# Antibody Fv designs against an RNA polymerase omega subunit

The chemical problem at this site was to grip a surface rich in charge and sparse in hydrophobic side chains. Helices presented a few valine and leucine side chains among lysines and arginines, while neighbouring loops mixed basic and acidic residues. Such long, flexible side chains offer both charged tips and aliphatic stems, but burying them means replacing the water that solvates them.

The target was DNA-directed RNA polymerase subunit omega from an unclassified Candidatus Omnitrophota organism. All structures and outcomes here came from a predictive model, not from measurement, and real binding may differ.

Target sequence: MKEDYVPLEKLLDAAGGSVYKLTVLAAKRAFQLADGEKPLIENPDEKFLDNALEEIAEKKIKIANREREEKK

Starting Fv: VH: QVQLQQSGAELMKPGASVKISCKSTGYTFTDYYMEWIKQRPGHGLEWIGEINPENGKINYNEKFKGKATFTADTSSNTAYMQLSSLTFEDSAVYYCARLEQDFLFYIIDYWGQGTSVTVSS VL: DIVMTQSPSSLSASLGGRVTITCKASQDIYINLGWYQHRPGKGPRLLIHYSRTLAPGIPSRFSGGGSGRDYSFNISNLEPEDIATYYCLQADELTTFGGGTKLEIK

Structure prediction before any mutation:
Amino acid sequence: MKEDYVPLEKLLDAAGGSVYKLTVLAAKRAFQLADGEKPLIENPDEKFLDNALEEIAEKKIKIANREREEKK
Amino acid sequence: QVQLQQSGAELMKPGASVKISCKSTGYTFTDYYMEWIKQRPGHGLEWIGEINPENGKINYNEKFKGKATFTADTSSNTAYMQLSSLTFEDSAVYYCARLEQDFLFYIIDYWGQGTSVTVSS
Amino acid sequence: DIVMTQSPSSLSASLGGRVTITCKASQDIYINLGWYQHRPGKGPRLLIHYSRTLAPGIPSRFSGGGSGRDYSFNISNLEPEDIATYYCLQADELTTFGGGTKLEIK
Repeated sequence: MKEDYVPLEKLLDAAGGSVYKLTVLAAKRAFQLADGEKPLIENPDEKFLDNALEEIAEKKIKIANREREEKK
Repeated sequence: QVQLQQSGAELMKPGASVKISCKSTGYTFTDYYMEWIKQRPGHGLEWIGEINPENGKINYNEKFKGKATFTADTSSNTAYMQLSSLTFEDSAVYYCARLEQDFLFYIIDYWGQGTSVTVSS
Repeated sequence: DIVMTQSPSSLSASLGGRVTITCKASQDIYINLGWYQHRPGKGPRLLIHYSRTLAPGIPSRFSGGGSGRDYSFNISNLEPEDIATYYCLQADELTTFGGGTKLEIK
């Protein structure tokens, strides 16, 4: 990330506008990267969470887009 | 332990209607959408639609609108699917399944054992 | 609607061997993909969700991967109980299944 700044607007789109959902998305992806999944970005960092956030910023992952009311 | 127990096999004639039940145990019935899935021999799995047992809201695959109708009975924790105007193409195994919402992601995590419907003249 | 193209439609393999099954989505599904096992007479069973995360109780000889439109599923050290039909499922927009892969063990 350039100077570790990633515009929040780029990140929130992937999470339906919710910082809480963004946090869960990034964490679940970071676990996959730690388990050996190949990063979807060029020049990955050594930090899995930073890589997950960059994947989100580059629109490589997002929450599922289903046409329903959310449940618990 | 989550369990979905479906009603037994049905042998039906063209033009008839059939109602399949799916009894849920081991979880809070109203917290999850109930999914309905069709499997014809040689055609794999096909999503029919779903019902929210809490408020009765239904989402259909457009292909099955008018063919399938869903209901849910919260007093018995049982979901139902009715298929109307049966044809030979409705011969299939039908599954109910629970839709887990893992906050951001949707997973069909538990399935019923299936109900075979055979339409024969 | 998202179309899932699953390959191959059938496989034959030896005990202890390894098989690979693929699914291609008609558009990006952002790793929102699951793999299911379906044995005759039983309901399908979730094996893998979110492209590669093993479901609880699923042994690590099952694995998955891929991204964008292209996804893969592997079974290593094949056992007799692996005789089944395997499906991919996308859950990004609505729900769409692949055509299935029938696995036989010779």

Binder residues are marked HC (heavy chain) or LC (light chain), and unmarked residues belong to the target. Numbering is sequential along each chain and follows no antibody scheme. Each design was made from the running best, initially the starting Fv.

## 1. HC Thr30 and HC Asp102

Isoleucine in place of HC Thr30 and leucine in place of HC Asp102 yielded a looser predicted binder. In CDR-H1, the backbone of HC Thr30 had hydrogen-bonded to Lys71, and in CDR-H3, HC Asp102 had formed a salt bridge with Lys28. The mutant could not be placed reliably, so its contacts were unknown. Leucine cannot pair with a charge, which offered a plausible but unisolated cause.

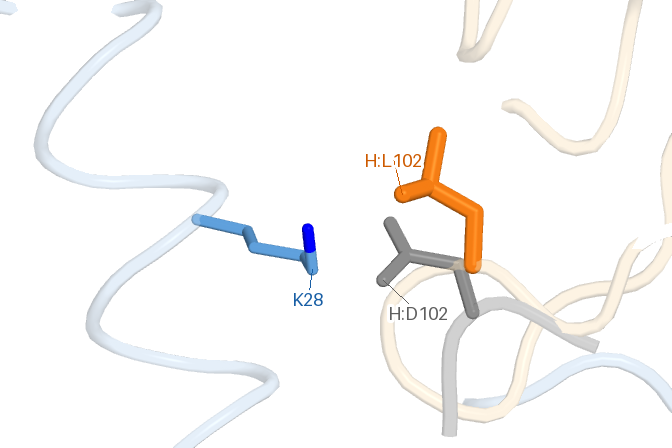
Leucine in place of HC Asp102 near Lys28, overlaid on the earlier pose, with the old side chain gray, the new one orange and target residues blue. Dashes in these pictures mark polar contacts in a single prediction; the text goes by what most predictions agree on, which may be fewer bonds.

## 2. LC Asn32 and LC Arg52

With glutamine in place of LC Asn32 and threonine in place of LC Arg52, the binder was expected to bind more tightly. In CDR-L1, either amide only grazed Lys62 and Ala64. In CDR-L2, the arginine had lain against Gln32, bonded to the Asp35 backbone and paired with Glu37, whereas threonine simply hydrogen-bonded to Glu37. Elsewhere, HC Glu35 gained a salt bridge with Arg66. A short polar group evidently sufficed beside Glu37, although neither mutation could be credited alone. Both were carried forward.

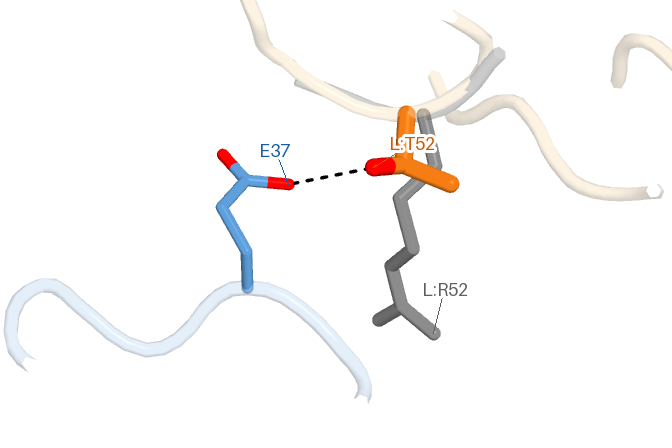
Threonine in place of LC Arg52 beside Glu37, with the old binder overlaid on the new pose.

## 3. HC Tyr33

Against the running best, alanine in place of HC Tyr33 kept predicted affinity near baseline. The CDR-H1 ring had rested against Arg68, and alanine made no persistent contact. Aromatic rings often pair well with arginine, but this one seemed to contribute little. The mutation was not retained.

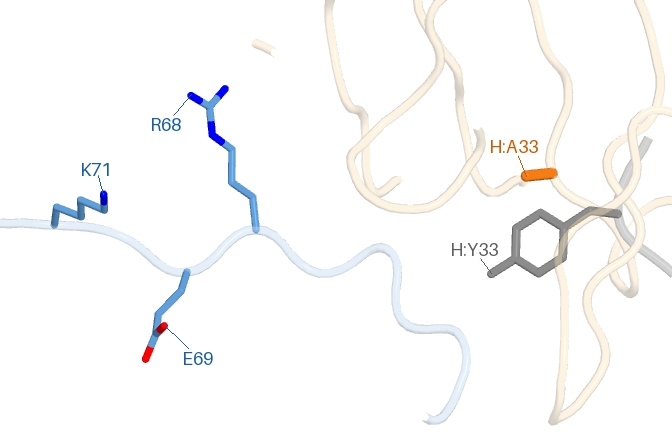
Alanine in place of HC Tyr33, with Arg68, Glu69 and Lys71.

## 4. HC Asp102

The predicted effect of tryptophan in place of HC Asp102 was detrimental. Aspartate had both lain against Lys28 and paired with its charge, while the indole scarcely reached it. This single mutation suggested that bulk could not substitute for the ion pair, consistent with design 1. Aspartate stayed.

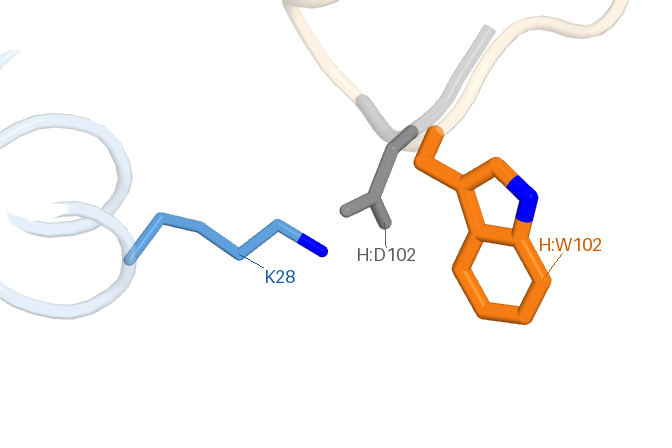
Tryptophan in place of HC Asp102, with Lys28.

## 5. LC Thr53

Lysine in place of LC Thr53 yielded a binder modelled as equivalent to the running best. The CDR-L2 threonine had touched and hydrogen-bonded to Glu37. Lysine, despite its complementary charge, only brushed that residue, and the LC Leu94 backbone lost its bond to Arg66. A nearby opposite charge thus did not guarantee a salt bridge, and threonine was kept.

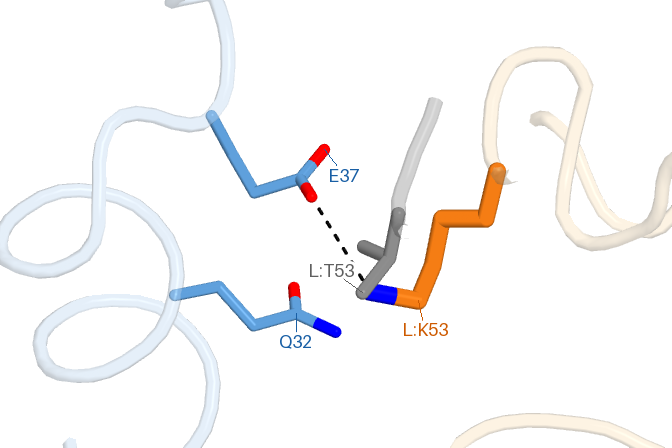
Lysine in place of LC Thr53, with Gln32 and Glu37.

## 6. LC Thr53 and LC Asp92

With glutamate in place of LC Thr53 and lysine in place of LC Asp92, the binder was predicted to bind far less tightly. LC Thr53 had bonded to Glu37, while LC Asp92 in CDR-L3 had paired with Lys62 and shared a backbone hydrogen bond with Asn65. No dependable pose emerged for the mutant. Each mutation would have brought like charges together in the earlier arrangement, so repulsion at either position could have been responsible. Neither was kept.

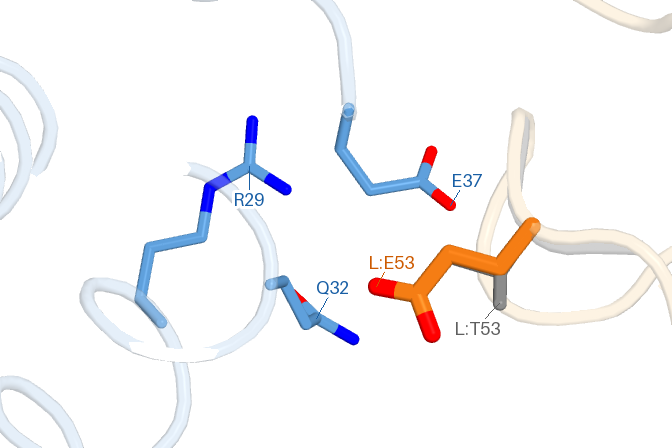
Glutamate in place of LC Thr53, overlaid on the earlier pose, with Arg29, Gln32 and Glu37.

## 7. HC Phe103 and HC Leu104

Relative to the running best, isoleucine in place of HC Phe103 and methionine in place of HC Leu104 raised predicted affinity. Both sat in CDR-H3, facing the helical surface. Isoleucine kept the phenylalanine's contacts with Lys21, Val24 and Lys28, exchanged Glu70 for Ile63, and added a backbone hydrogen bond with Ala64. Methionine lay along Lys28 and Gln32, whereas leucine had touched Leu25. The bridge from HC Glu35 to Arg66 disappeared. A compact branched residue beside a flexible one may have fitted the aliphatic surface more closely. The pair was carried forward.

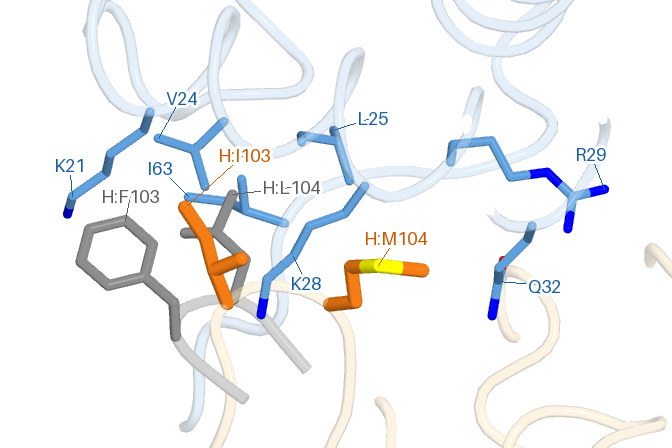
Isoleucine in place of HC Phe103 and methionine in place of HC Leu104, with Lys21, Val24, Leu25, Lys28, Arg29, Gln32 and Ile63.

## 8. HC Tyr106 and LC Thr53

The expected effect on affinity of serine in place of HC Tyr106 and glutamate in place of LC Thr53 was unfavorable. The CDR-H3 tyrosine had covered Ala64, Asn65 and Arg66, but serine only skimmed Ala64. Where threonine had by now made slight contact, glutamate pressed its charge close to Glu37. Lost packing, repulsion or both probably outweighed new contacts from LC Tyr30, LC Gln32 and LC Asp92. The design was set aside.

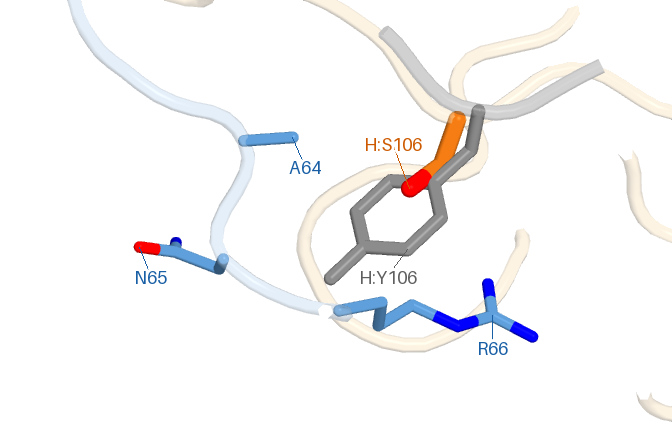
Serine in place of HC Tyr106, with Ala64, Asn65 and Arg66.

## 9. HC Asp102 and LC Tyr30

Glutamate in place of HC Asp102 and leucine in place of LC Tyr30 yielded a much looser predicted binder. Glutamate preserved the Lys28 salt bridge. In CDR-L1, tyrosine had spanned Lys59, Ile61 and Lys62, whereas leucine met Lys60 and Lys62. Neighbouring LC Ile31 also lost Ile61, and new hydrogen bonds to Asn65, Glu67 and Arg68 did not compensate. Uncovering Ile61 was a likely cost, although the longer acid could not be cleared. Both mutations were dropped.

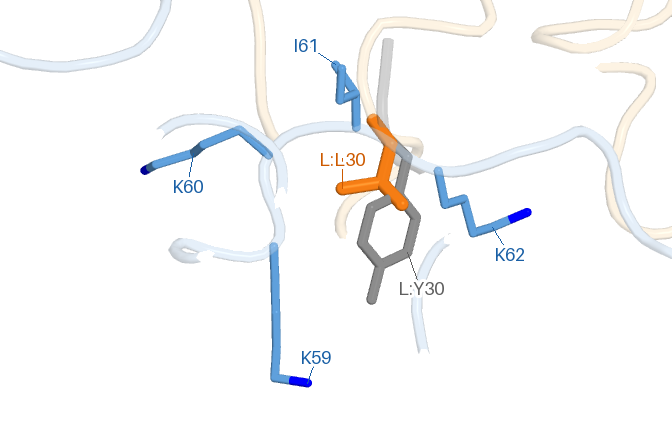
Leucine in place of LC Tyr30, with Lys59, Lys60, Ile61 and Lys62.

## 10. HC Gln101 and LC Tyr30

With tyrosine in place of HC Gln101 and tryptophan in place of LC Tyr30, the binder was expected to bind about as tightly as the running best. In CDR-H3, tyrosine reached Glu70 and Lys71, whereas glutamine had only grazed Arg68. Tryptophan retained Lys59, Ile61 and Lys62 and added Lys60, suggesting that another aromatic ring could serve there. Hydrogen bonds also appeared to Asn65 and Arg68, yet the extra contacts brought no net gain, and neither mutation was adopted.

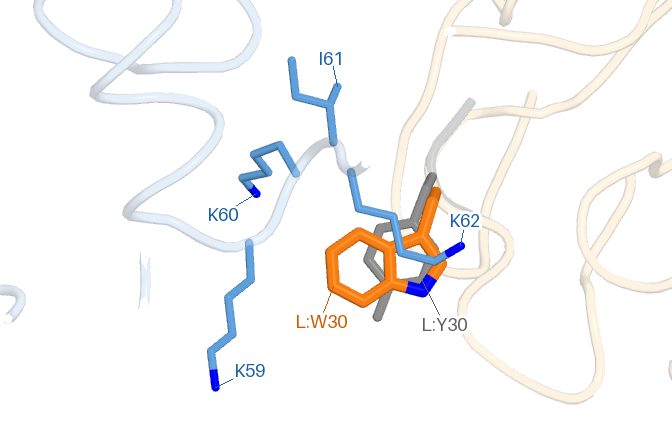
Tryptophan in place of LC Tyr30, with Lys59, Lys60, Ile61 and Lys62.

## 11. HC Glu50 and HC Lys57

Tryptophan in place of HC Glu50 and arginine in place of HC Lys57 left predicted affinity at about the level of the running best. The original CDR-H2 residues had only marginal contact with Arg66 and Glu69, respectively. Both replacements engaged Glu67, tryptophan by packing and arginine through a salt bridge. The cost of desolvating this charged loop may have offset those gains. The running best stood.

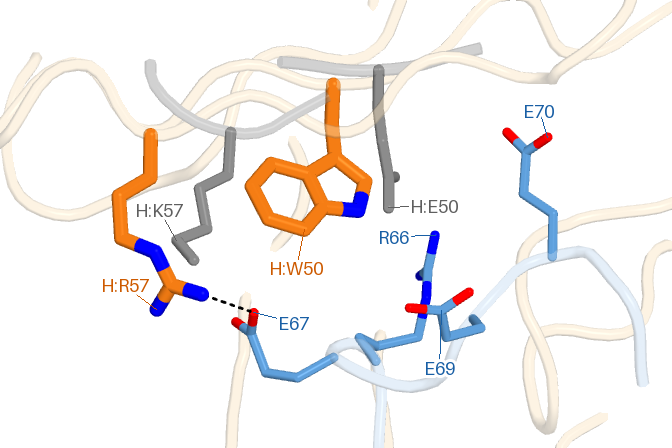
Tryptophan in place of HC Glu50 and arginine in place of HC Lys57, with Arg66, Glu67, Glu69 and Glu70.

## 12. HC Tyr33

For leucine in place of HC Tyr33, no appreciable effect on affinity was expected. The ring's contact with Arg68 gave way to a glancing one between leucine and Arg66. Together with design 3, this suggested a position tolerant of different side-chain sizes. Leucine was not retained.

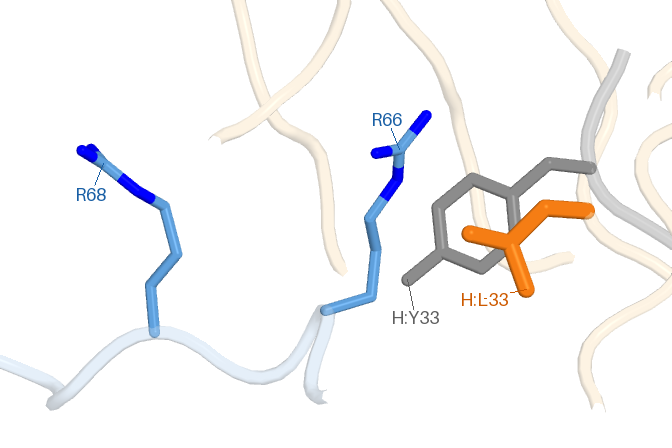
Leucine in place of HC Tyr33, with Arg66 and Arg68.

## 13. HC Phe105

Tyrosine in place of HC Phe105, applied to the running best, yielded a tighter predicted binder. Both rings at this CDR-H3 position made only slight contact with Ala64. The added hydroxyl was the sole chemical difference, but the contacts did not explain its benefit. Tyrosine was carried forward.

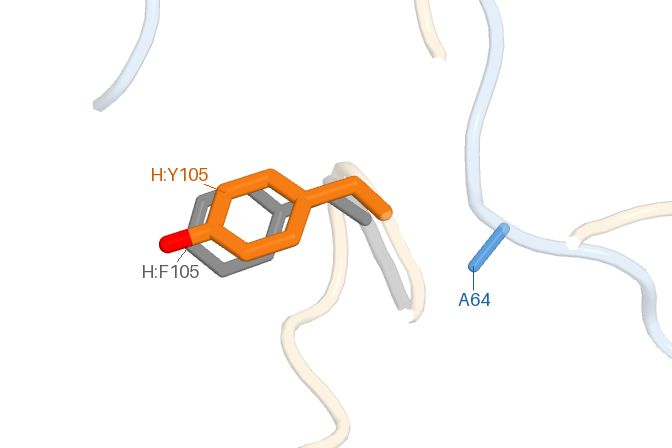
Tyrosine in place of HC Phe105, with Ala64.

## 14. HC Tyr33, HC Tyr106 and LC Thr95

With alanine in place of HC Tyr33, leucine in place of HC Tyr106 and serine in place of LC Thr95, the binder was modelled to bind more tightly. Alanine gave up most of the tyrosine's contact with Arg68 and its bond to the Glu69 backbone. Leucine kept Ala64 but exchanged Arg68 for Arg66, and the CDR-L3 hydrogen bond likewise moved from Arg68 to Arg66 with serine. HC Glu50 also settled against Arg66, HC Leu99 left Arg68, and HC Ile103 traded Lys28 for Leu25.

Smaller side chains may have let the interface regroup around Arg66. Alanine alone had been neutral in an earlier background, and no mutation could be singled out. All three were carried forward.

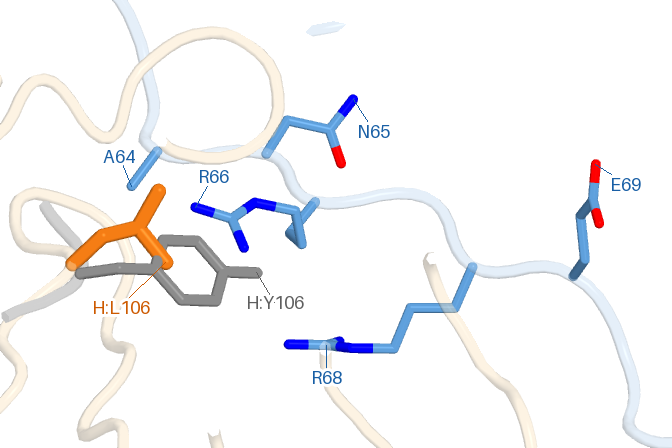
Leucine in place of HC Tyr106, with Ala64, Asn65, Arg66, Arg68 and Glu69.

## 15. HC Met104 and LC Tyr50

Measured against the running best in the model, alanine in place of HC Met104 and glutamine in place of LC Tyr50 lowered predicted affinity. Methionine had stretched across Leu25, Lys28, Arg29 and Gln32, while alanine reached only Lys28. In CDR-L2, glutamine replaced ring packing against Gln32 with a hydrogen bond. HC Ile103 slipped from Leu25 to Lys28. Reduced coverage of the helix probably outweighed the gains, which included a bridge from HC Glu35 to Arg66. Neither mutation was kept.

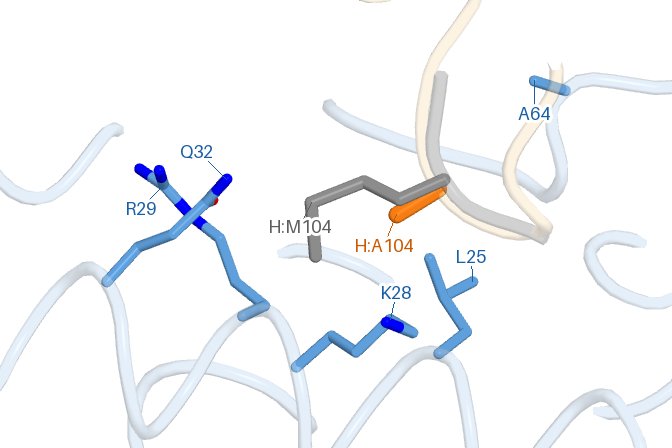
Alanine in place of HC Met104, with Leu25, Lys28, Arg29, Gln32 and Ala64.

## 16. HC Asn55 and HC Ile58

The computed effect on affinity of tyrosine in place of HC Asn55 and threonine in place of HC Ile58 was negligible. In CDR-H2, neither residue at HC position 55 engaged the target consistently. The backbone hydrogen bond between HC Ile58 and Glu69 was lost, while HC Glu35 gained a bridge to Arg66. That backbone bond appeared dispensable or compensated, and the running best was unchanged.

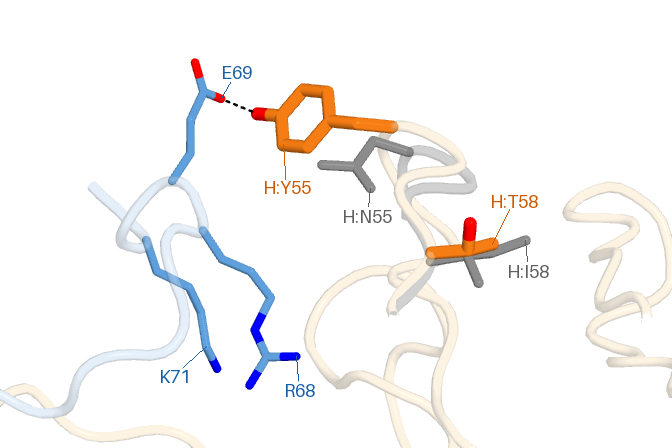
Threonine in place of HC Ile58 and tyrosine in place of HC Asn55, with Arg68, Glu69 and Lys71.

## 17. HC Asn55

Tyrosine in place of HC Asn55, applied alone, yielded a binder predicted to match the running best. Neither side chain made lasting contact with the target. This implied that the threonine in design 16 had also been roughly neutral. Asparagine stayed.

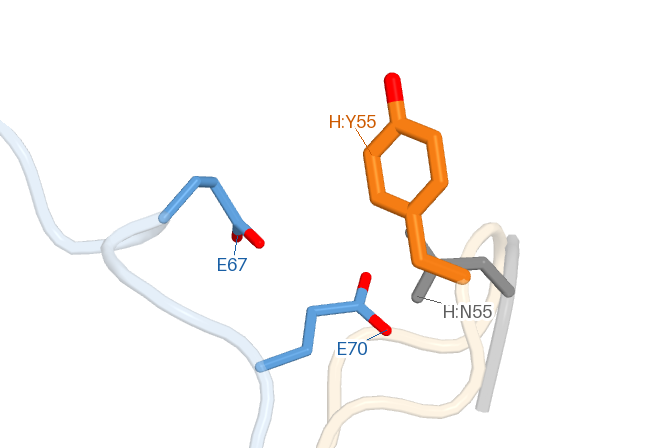
Tyrosine in place of HC Asn55, with Glu67 and Glu70.

## 18. HC Met104 and LC Tyr30

With asparagine in place of HC Met104 and tryptophan in place of LC Tyr30, the binder was expected to bind far less tightly. Asparagine lost Arg29 and only brushed Leu25, Lys28, Gln32, Lys62 and Ala64, and HC Ile103 again moved from Leu25 to Lys28. Tryptophan made the same contacts as in design 10, where it had appeared tolerated. The short, polar asparagine was therefore the likelier cause, although it was never tried alone. Both mutations were dropped.

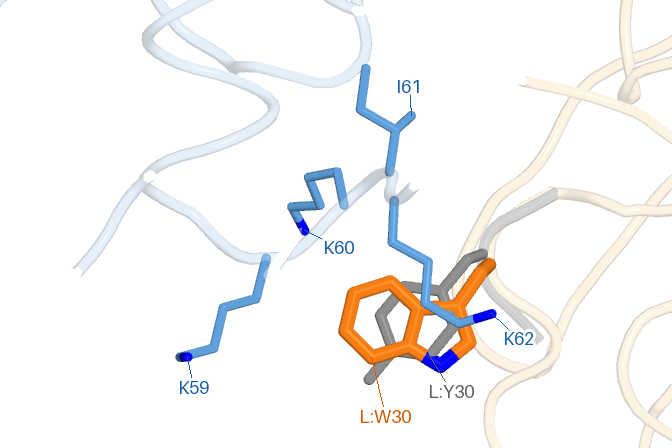
Tryptophan in place of LC Tyr30, with Lys59, Lys60, Ile61 and Lys62.

## The best design and the preferences of the site

Design 14 was the best overall, with a confidently modelled interface and far better predicted binding than the starting Fv. It had accumulated HC Ala33, HC Ile103, HC Met104, HC Tyr105, HC Leu106, LC Gln32, LC Thr52 and LC Ser95.

Final Fv: VH: QVQLQQSGAELMKPGASVKISCKSTGYTFTDYAMEWIKQRPGHGLEWIGEINPENGKINYNEKFKGKATFTADTSSNTAYMQLSSLTFEDSAVYYCARLEQDIMYLIIDYWGQGTSVTVSS VL: DIVMTQSPSSLSASLGGRVTITCKASQDIYIQLGWYQHRPGKGPRLLIHYSTTLAPGIPSRFSGGGSGRDYSFNISNLEPEDIATYYCLQADELSTFGGGTKLEIK

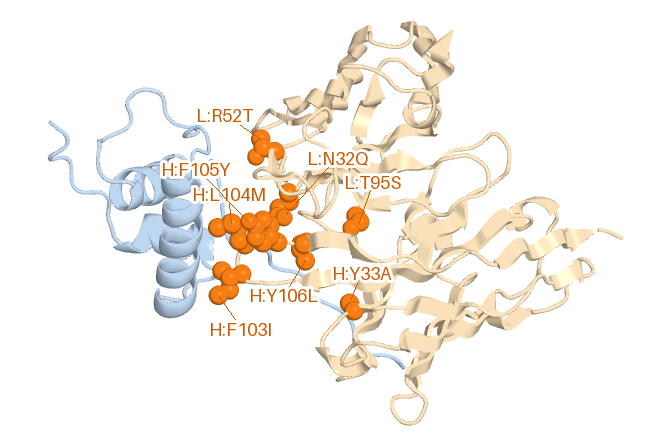
The final complex, with the target pale blue, the binder pale orange and side chains that differ from the start as orange spheres.

The predictions favored a largely hydrophobic CDR-H3 against the helical surface. Branched HC Ile103 met Lys21, Val24, Leu25 and Ile63, and long, flexible HC Met104 covered Leu25, Lys28, Arg29 and Gln32. Beside them, HC Leu106 lay against Ala64 and Arg66, and HC Tyr105 hydrogen-bonded to Gln32 in the final model. An aromatic residue appeared preferable at LC position 30, covering Ile61 and its flanking lysines.

Around this packing, the predictions favored aspartate at HC position 102 for Lys28 and at LC position 92 for Lys62. Small hydroxyl groups suited LC positions 52 and 95, facing Glu37 and Arg66, with Arg66 further held by HC Glu50 and the CDR-L3 backbone. HC positions 33 and 55 tolerated change, and extra contacts with the Glu67 to Lys71 stretch brought no evident gain. Although most evidence came from combined mutations, the predictions argued against removing either aspartate, placing an acid beside Glu37, losing the ring at LC position 30, or using short side chains such as alanine or asparagine at HC position 104 and serine at HC position 106.